Side-chain swaps in a minibinder against a bacterial nitrogenase/oxidoreductase component 1 domain-containing protein

Target sequence: MKRTAPPSFSATERAAARATRLAAPYPLGEEGTTAWLKAAADAFGVAPDLFERVTAPGRARAHKAVALYRPMLEGRSAFFFPDSQMEPSLARFLLREAGMDVLEIGSPFLHRSHLAEEFALLPPHIQMSEGQDVDLQIDRCRAARPDITICGMGLGNPLEAEGLTTKWSIEFVFTPIHGYEQAGDLAELFARPLNRKRALGLDAGAAQKAEAASCS

Starting minibinder: SRERKKKEAIELIESHLKEENSDYDELLEELKKLVSSNDYILLRLVMESFREKGGSKEIIEKAFIIVVINFF

Predicted starting complex, target first:
Amino acid sequence: MKRTAPPSFSATERAAARATRLAAPYPLGEEGTTAWLKAAADAFGVAPDLFERVTAPGRARAHKAVALYRPMLEGRSAFFFPDSQMEPSLARFLLREAGMDVLEIGSPFLHRSHLAEEFALLPPHIQMSEGQDVDLQIDRCRAARPDITICGMGLGNPLEAEGLTTKWSIEFVFTPIHGYEQAGDLAELFARPLNRKRALGLDAGAAQKAEAASCS
Amino acid sequence: SRERKKKEAIELIESHLKEENSDYDELLEELKKLVSSNDYILLRLVMESFREKGGSKEIIEKAFIIVVINFF
């Protein structure tokens, strides 16, 4: 005689394991949140017209909230060192919703089958890496001169000393960033270091990109 | 604690799924006390619990509406 389920498993543990196995991006911004909710809605049989009606207001609010930060972000470049597993989803948000360019996506794990649809949205010029050679990645970052570099705390101060603006990935742990209602806050997290540097006249990335583009 | 709040939210959802005439406005108000919008894994649990308990398509769709409107 066996019980139908082990008594030690909680509904939370089972649901969390099931949720993380679905092929869906992190629910970041408008597009990522919609994709995450769509994967859930399809799995549960929610009617497509209901899905569209229910998500439309949140999609509009997220779009409007991100648009407030586009003037600071549009045309700027980002470079990701590996740290969390959110880097492809963050990069997709910056590129497709914030109007930034993304020069490299470093991530501890590029779950290609799990994130296949998200990778299909990325332009082919973006270098991808899994941190196998940190020194080579640092050399690429120096050569690329991104406007913002997303990294762990160990690289933040050295890169700042070289004139690069950094965003420390630990902030994504302590700031609500998931869902439509947080899309503006997510954009602001990336705008903040750029705005601080611009206010101080230290925006070296923009000057170097203009210099590189004029090449002659 | 966050773990205690998650357990309470799961129990609250399961309790409402067992009731024939569950009051989903009441469920929403209690969930708002327990769960932040940043806890999207717990919110996905809400939808899966409705389906796994044999909820009708109508109930599952009501839960989806509640979750999207109030937590995303």

All structures and binding outcomes here are computed predictions, with no laboratory measurements behind them.

The first design carried I65L, and its predicted binding was weaker than that of the starting binder, the initial incumbent. Ile65, on the binder's fourth helix, had rested against the target's Leu50 and Val54. Leucine is just as hydrophobic but branches farther from the backbone, so shape may matter here. The variant could not be placed reliably on the target, which leaves that a guess.

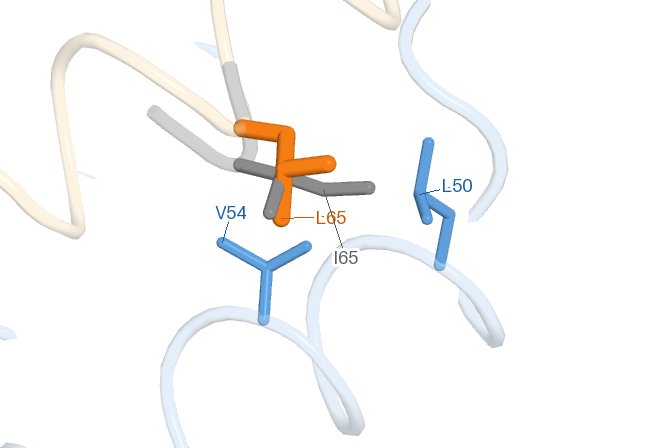
I65L beside target Leu50 and Val54, with the old side chain in gray, the new one in orange and target residues in blue. These views use one predicted model apiece and draw its polar contacts as dashes; the text counts only contacts that most of the models share.

With V68H, computed binding went down sharply. Val68, a turn farther along the same helix, had nestled against target Leu37, Val54 and Thr55. No dependable pose emerged for the variant, but a larger, polar ring would plausibly struggle in such a mostly nonpolar spot.

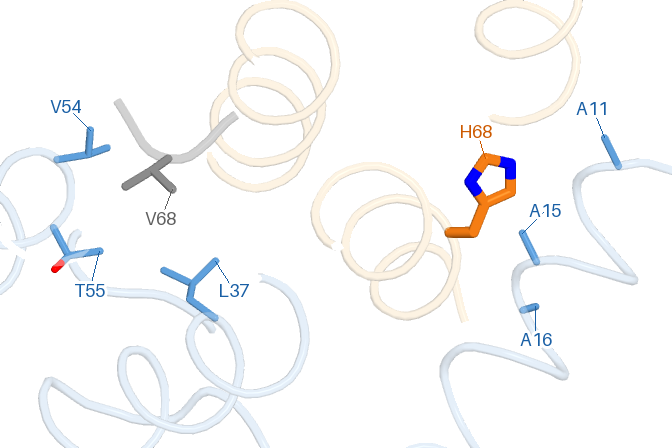
V68H laid onto the earlier pose, with target residues including Leu37, Val54 and Thr55.

Y40H left predicted binding about the same. Tyr40, on the binder's third helix, lay against target Pro27, Trp36 and His178, and histidine touched the same residues. Either flat ring seemed to serve, and the incumbent kept its tyrosine.

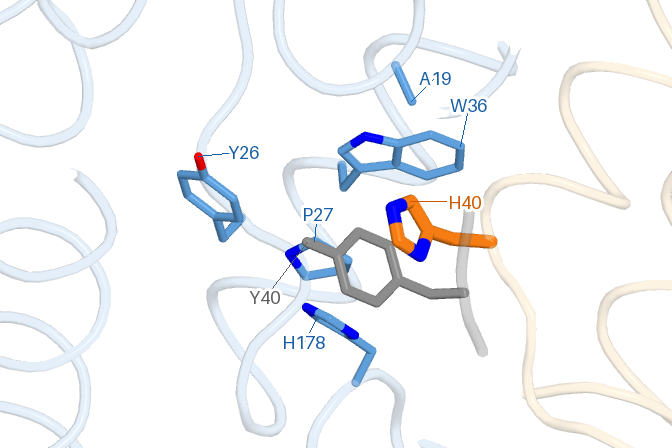
Y40H with target residues including Pro27, Trp36 and His178.

E14M also made no real difference to computed binding. Glu14, on the first helix, only grazed target Ala11, and methionine found no lasting contact, so the extra hydrophobicity apparently had nothing to work with. The swap was dropped.

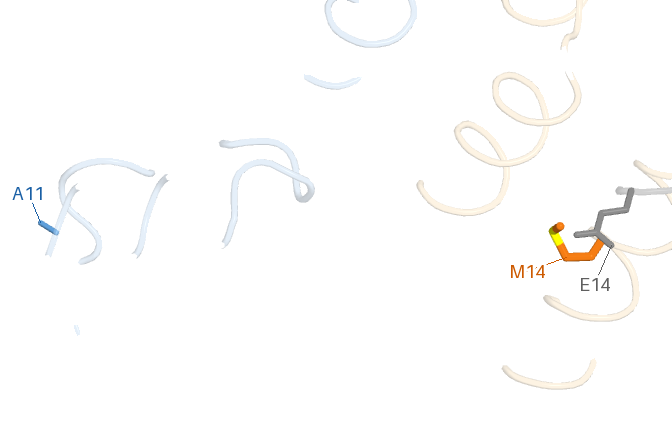
E14M near target Ala11.

Predicted binding was weaker with K57N. Lys57, on the fourth helix, had hydrogen-bonded to the backbone of Gly45 in a target loop. The shorter asparagine may not reach that far, though the variant's placement was too uncertain to tell.

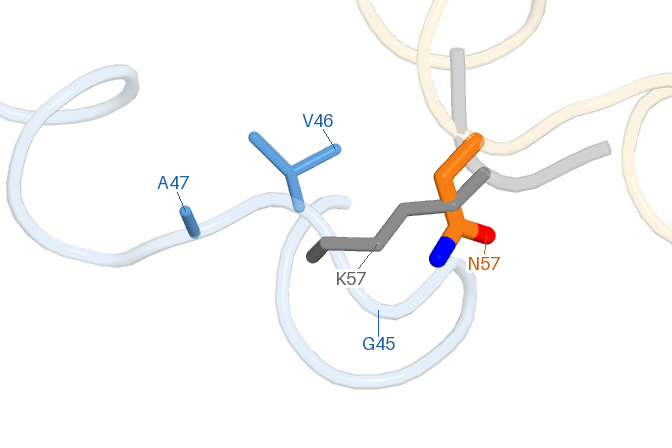
K57N beside target Gly45, Val46 and Ala47.

The next design combined F64W/I65V/F72V, and computed binding went down. The binder's Phe64 had sat among target Ala41, Val46, Phe51 and Val54. Its C-terminal Phe72 had lain against target Thr33, Trp36 and Leu37, with backbone hydrogen bonds to Tyr180 and Glu181. Tryptophan could have crowded the first site, while the valines offered less surface at positions 65 and 72. With simultaneous swaps and no trustworthy pose, none can be singled out.

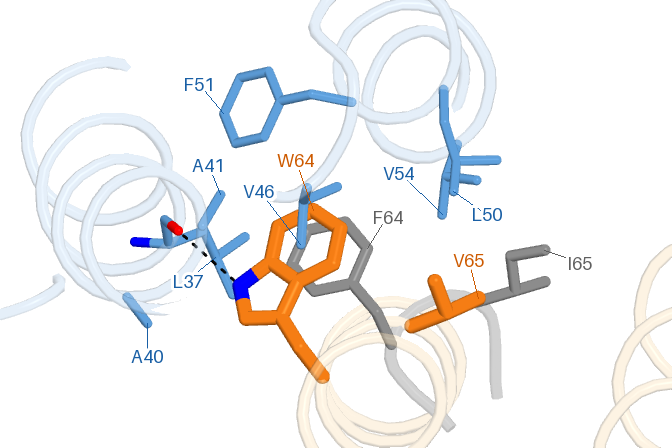
F64W and I65V with target residues including Ala41, Val46, Leu50, Phe51 and Val54.

E61D/V68I/F72S gave much weaker predicted binding. Glu61, on the fourth helix, had leaned on target Val46 and Leu50 while hydrogen-bonding to the backbone of Ala47. Aspartate keeps the charge but shortens the reach, isoleucine adds bulk at 68, and serine removes the ring at 72. Any of these could have hurt, and the modelled complex was too uncertain to say which.

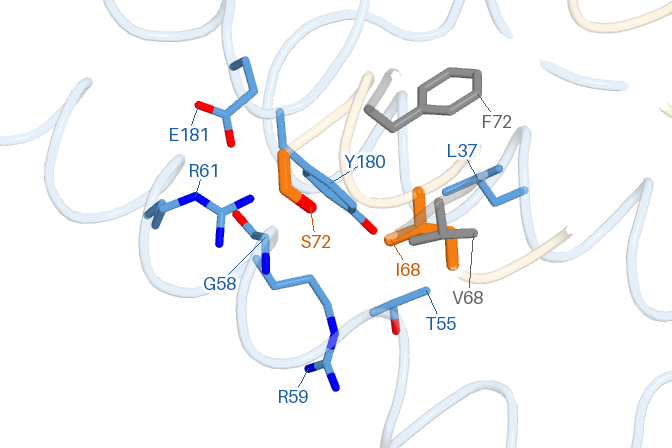
F72S and V68I laid onto the earlier pose, with target residues including Leu37, Thr55, Tyr180 and Glu181.

Computed binding also fell steeply for E61Y/F72L, again without a reliable pose. Tyrosine replaced the binder's carboxylate at 61 with a bulky ring, and leucine kept position 72 hydrophobic but not aromatic. Keeping nonpolar character at the terminus was not enough to sustain this combination.

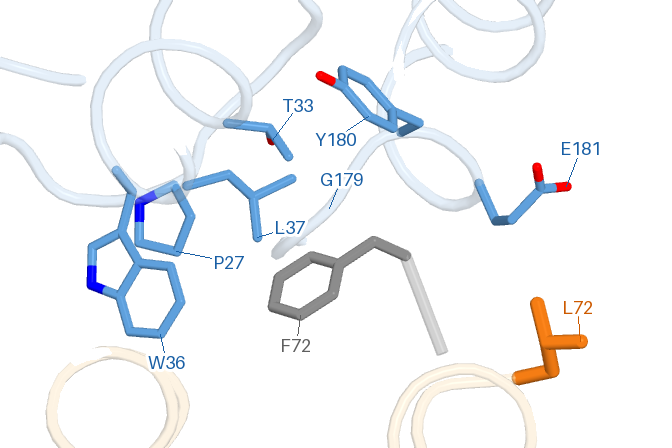
F72L laid onto the earlier pose, with target residues including Thr33, Trp36 and Leu37.

For E61N/F72S, predicted binding was weaker. Asparagine is shorter than glutamate and neutral, while serine could hardly cover target Trp36 and Leu37 as phenylalanine had. The binding geometry was unresolved, so the loss cannot be divided between the swaps.

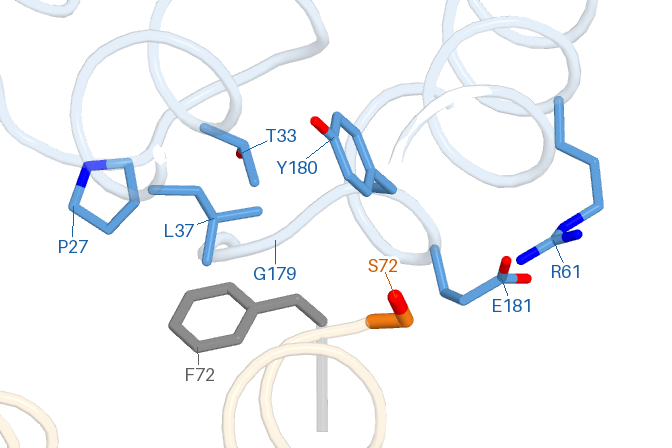
F72S with target residues including Thr33, Leu37, Tyr180 and Glu181.

K6M/E48I/E61Y sent computed binding far down. In the incumbent, Lys6 on the first helix had no lasting target contact, and Glu48 on the third lay against target Phe44. This variant could not be placed with confidence either. Every design that replaced Glu61 had now lost ground, which casts suspicion on that position, although it was never changed alone.

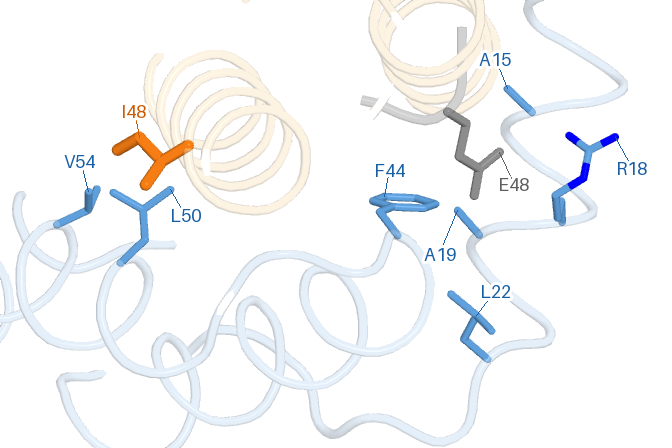
E48I laid onto the earlier pose, with target residues including Arg18 and Phe44.

With R44L, predicted binding was much stronger. Arg44, on the third helix, had lain against target Ala19, Leu22 and Trp36 with no salt bridge to show for its charge. Leucine kept those neighbors and also touched target Arg18. The pose shifted, and the binder's Phe72 lost contact with target Thr33. The likely benefit was taking a positive charge out of a hydrophobic patch, close to the target's own arginine, and filling the space with a compact nonpolar group. This design became the incumbent.

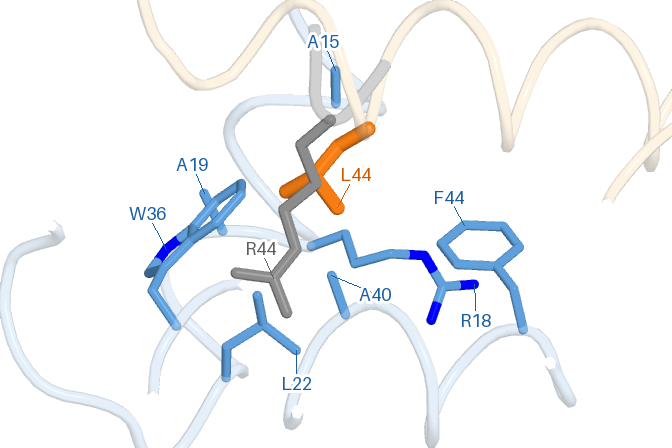
R44L with target residues including Arg18, Ala19, Leu22 and Trp36.

Adding R2Y/L27S made computed binding go up. Arg2, on the first helix, had only brushed target Glu181 and Gln182, whereas tyrosine settled against target Thr12. Position 27, on the second helix, had no lasting target contact as either residue. Elsewhere, binder Asn38 gained a hydrogen bond to the backbone of target His178, and binder Leu44 and Leu45 reached target Phe44 and Ala15, respectively. The binder's Phe64 and Ile65 slipped off target Val54. The gain may reflect this reseating as much as the tyrosine itself, and both swaps entered the incumbent.

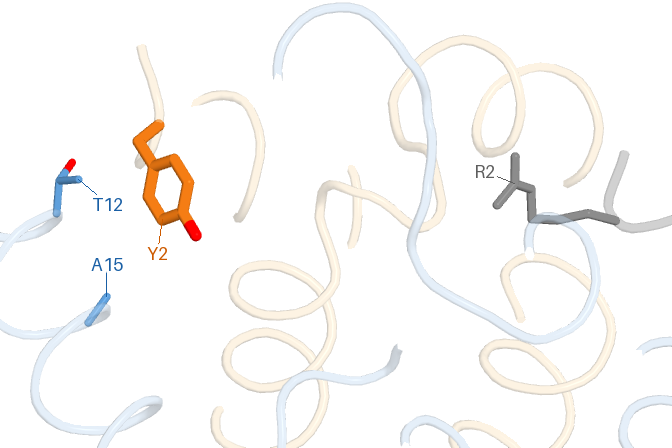
R2Y near target Thr12 and Ala15, with the old binder laid onto the new pose.

E3V/L44I weakened predicted binding. Position 3, on the first helix, went from no lasting contact to a glancing one with target Thr12. Isoleucine at 44 kept target Trp36 and Phe44 but lost Ala19, and binder Asn38 lost its bond to the target's His178 backbone. Binder Glu48 gained a salt bridge with target Arg18, but binder Arg51 also came near that like charge. Isoleucine's branching may fit less well than leucine's, though the swap was not isolated. The incumbent stood.

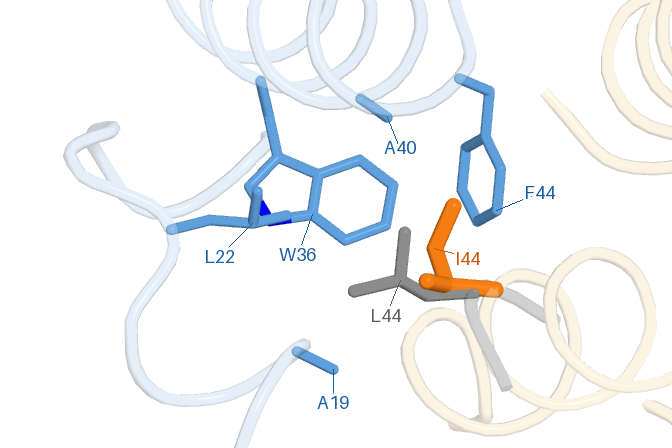
L44I with target residues including Ala19, Trp36 and Phe44.

Computed binding went up with K6M/M47L/F71L. Binder positions 6 and 71 had no lasting target contact before or after, and Leu47, on the third helix, met target Phe44 just as methionine had. Nearby, binder Leu43 picked up target Trp36, Leu45 picked up Thr12, and Leu44 traded Phe44 for Ala40. The on-and-off contact between binder Phe72 and target Thr33 was lost. The third helix may have seated better, but the swapped residues' own contacts do not explain the gain. All three went into the incumbent.

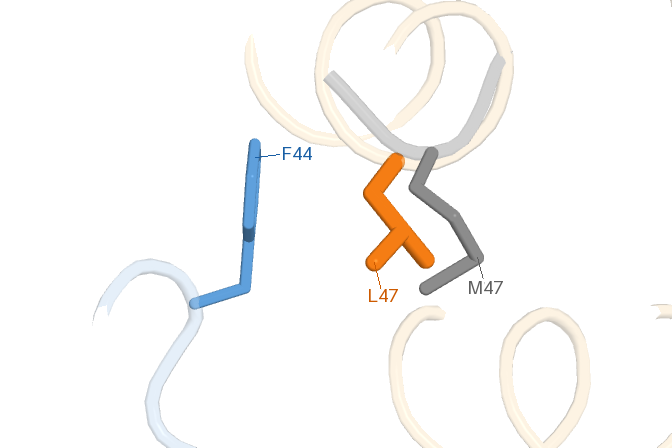
M47L beside target Phe44.

L47F made predicted binding far weaker. Phenylalanine still touched target Phe44, and binder Phe72 regained target Thr33. However, binder Ser37 lost its hydrogen bond to the backbone of target His178, and binder Asn38 lost both its bond to the Thr175 backbone and its contact with Pro176. Since methionine and leucine both fitted at 47, the rigid, bulkier ring probably nudged the binder enough to loosen those loop contacts.

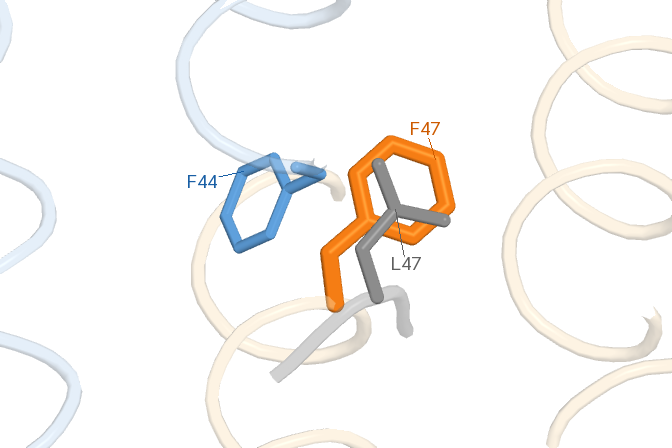
L47F beside target Phe44.

The best design overall therefore carried R2Y/K6M/L27S/R44L/M47L/F71L. Its predicted binding was far stronger than the starting binder's, and its interface was modelled with confidence.

Final minibinder: SYERKMKEAIELIESHLKEENSDYDESLEELKKLVSSNDYILLLLVLESFREKGGSKEIIEKAFIIVVINLF

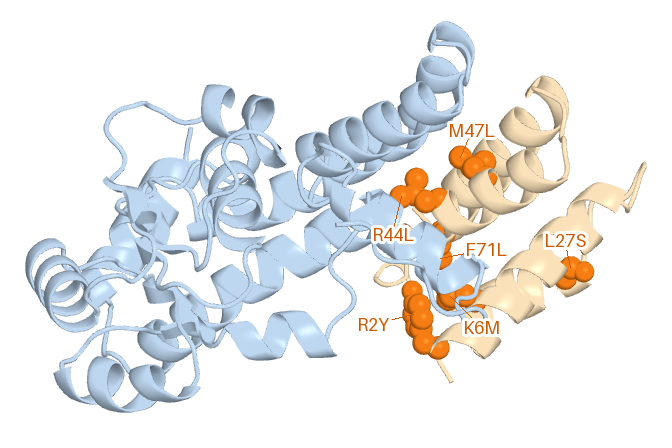
The whole final complex, with the target in pale blue, the binder in pale orange and side chains that differ from the start as orange spheres.

For this target, the predictions favor a largely hydrophobic face built from the binder's third and fourth helices, with polar contacts around it. On the third helix, they favor leucine at 44, against target Ala19, Leu22, Trp36 and Ala40, and a medium-sized nonpolar residue such as leucine at 47, against target Phe44. Position 40 accepted tyrosine or histidine, and binder Ile41, Leu43 and Leu45 completed that face. On the fourth helix and terminus, the favored set remained Phe64, Ile65, Val68 and Phe72, covering the target surface around Leu37, Val46, Leu50, Phe51 and Val54.

The polar contacts in the final model were mostly to the target's backbone: binder Ser37 and Asn38 to the loop from Thr175 to His178, Arg51 to Ala43, Glu61 to Ala47, and the main chain of Phe72 to Tyr180 and Glu181. Binder Glu48 added a salt bridge to target Arg18.

The predictions argue against arginine at binder position 44, phenylalanine at 47, asparagine at 57, leucine at 65 and histidine at 68. They also discourage replacing Glu61, Phe64 or Phe72, though that evidence comes only from combined swaps.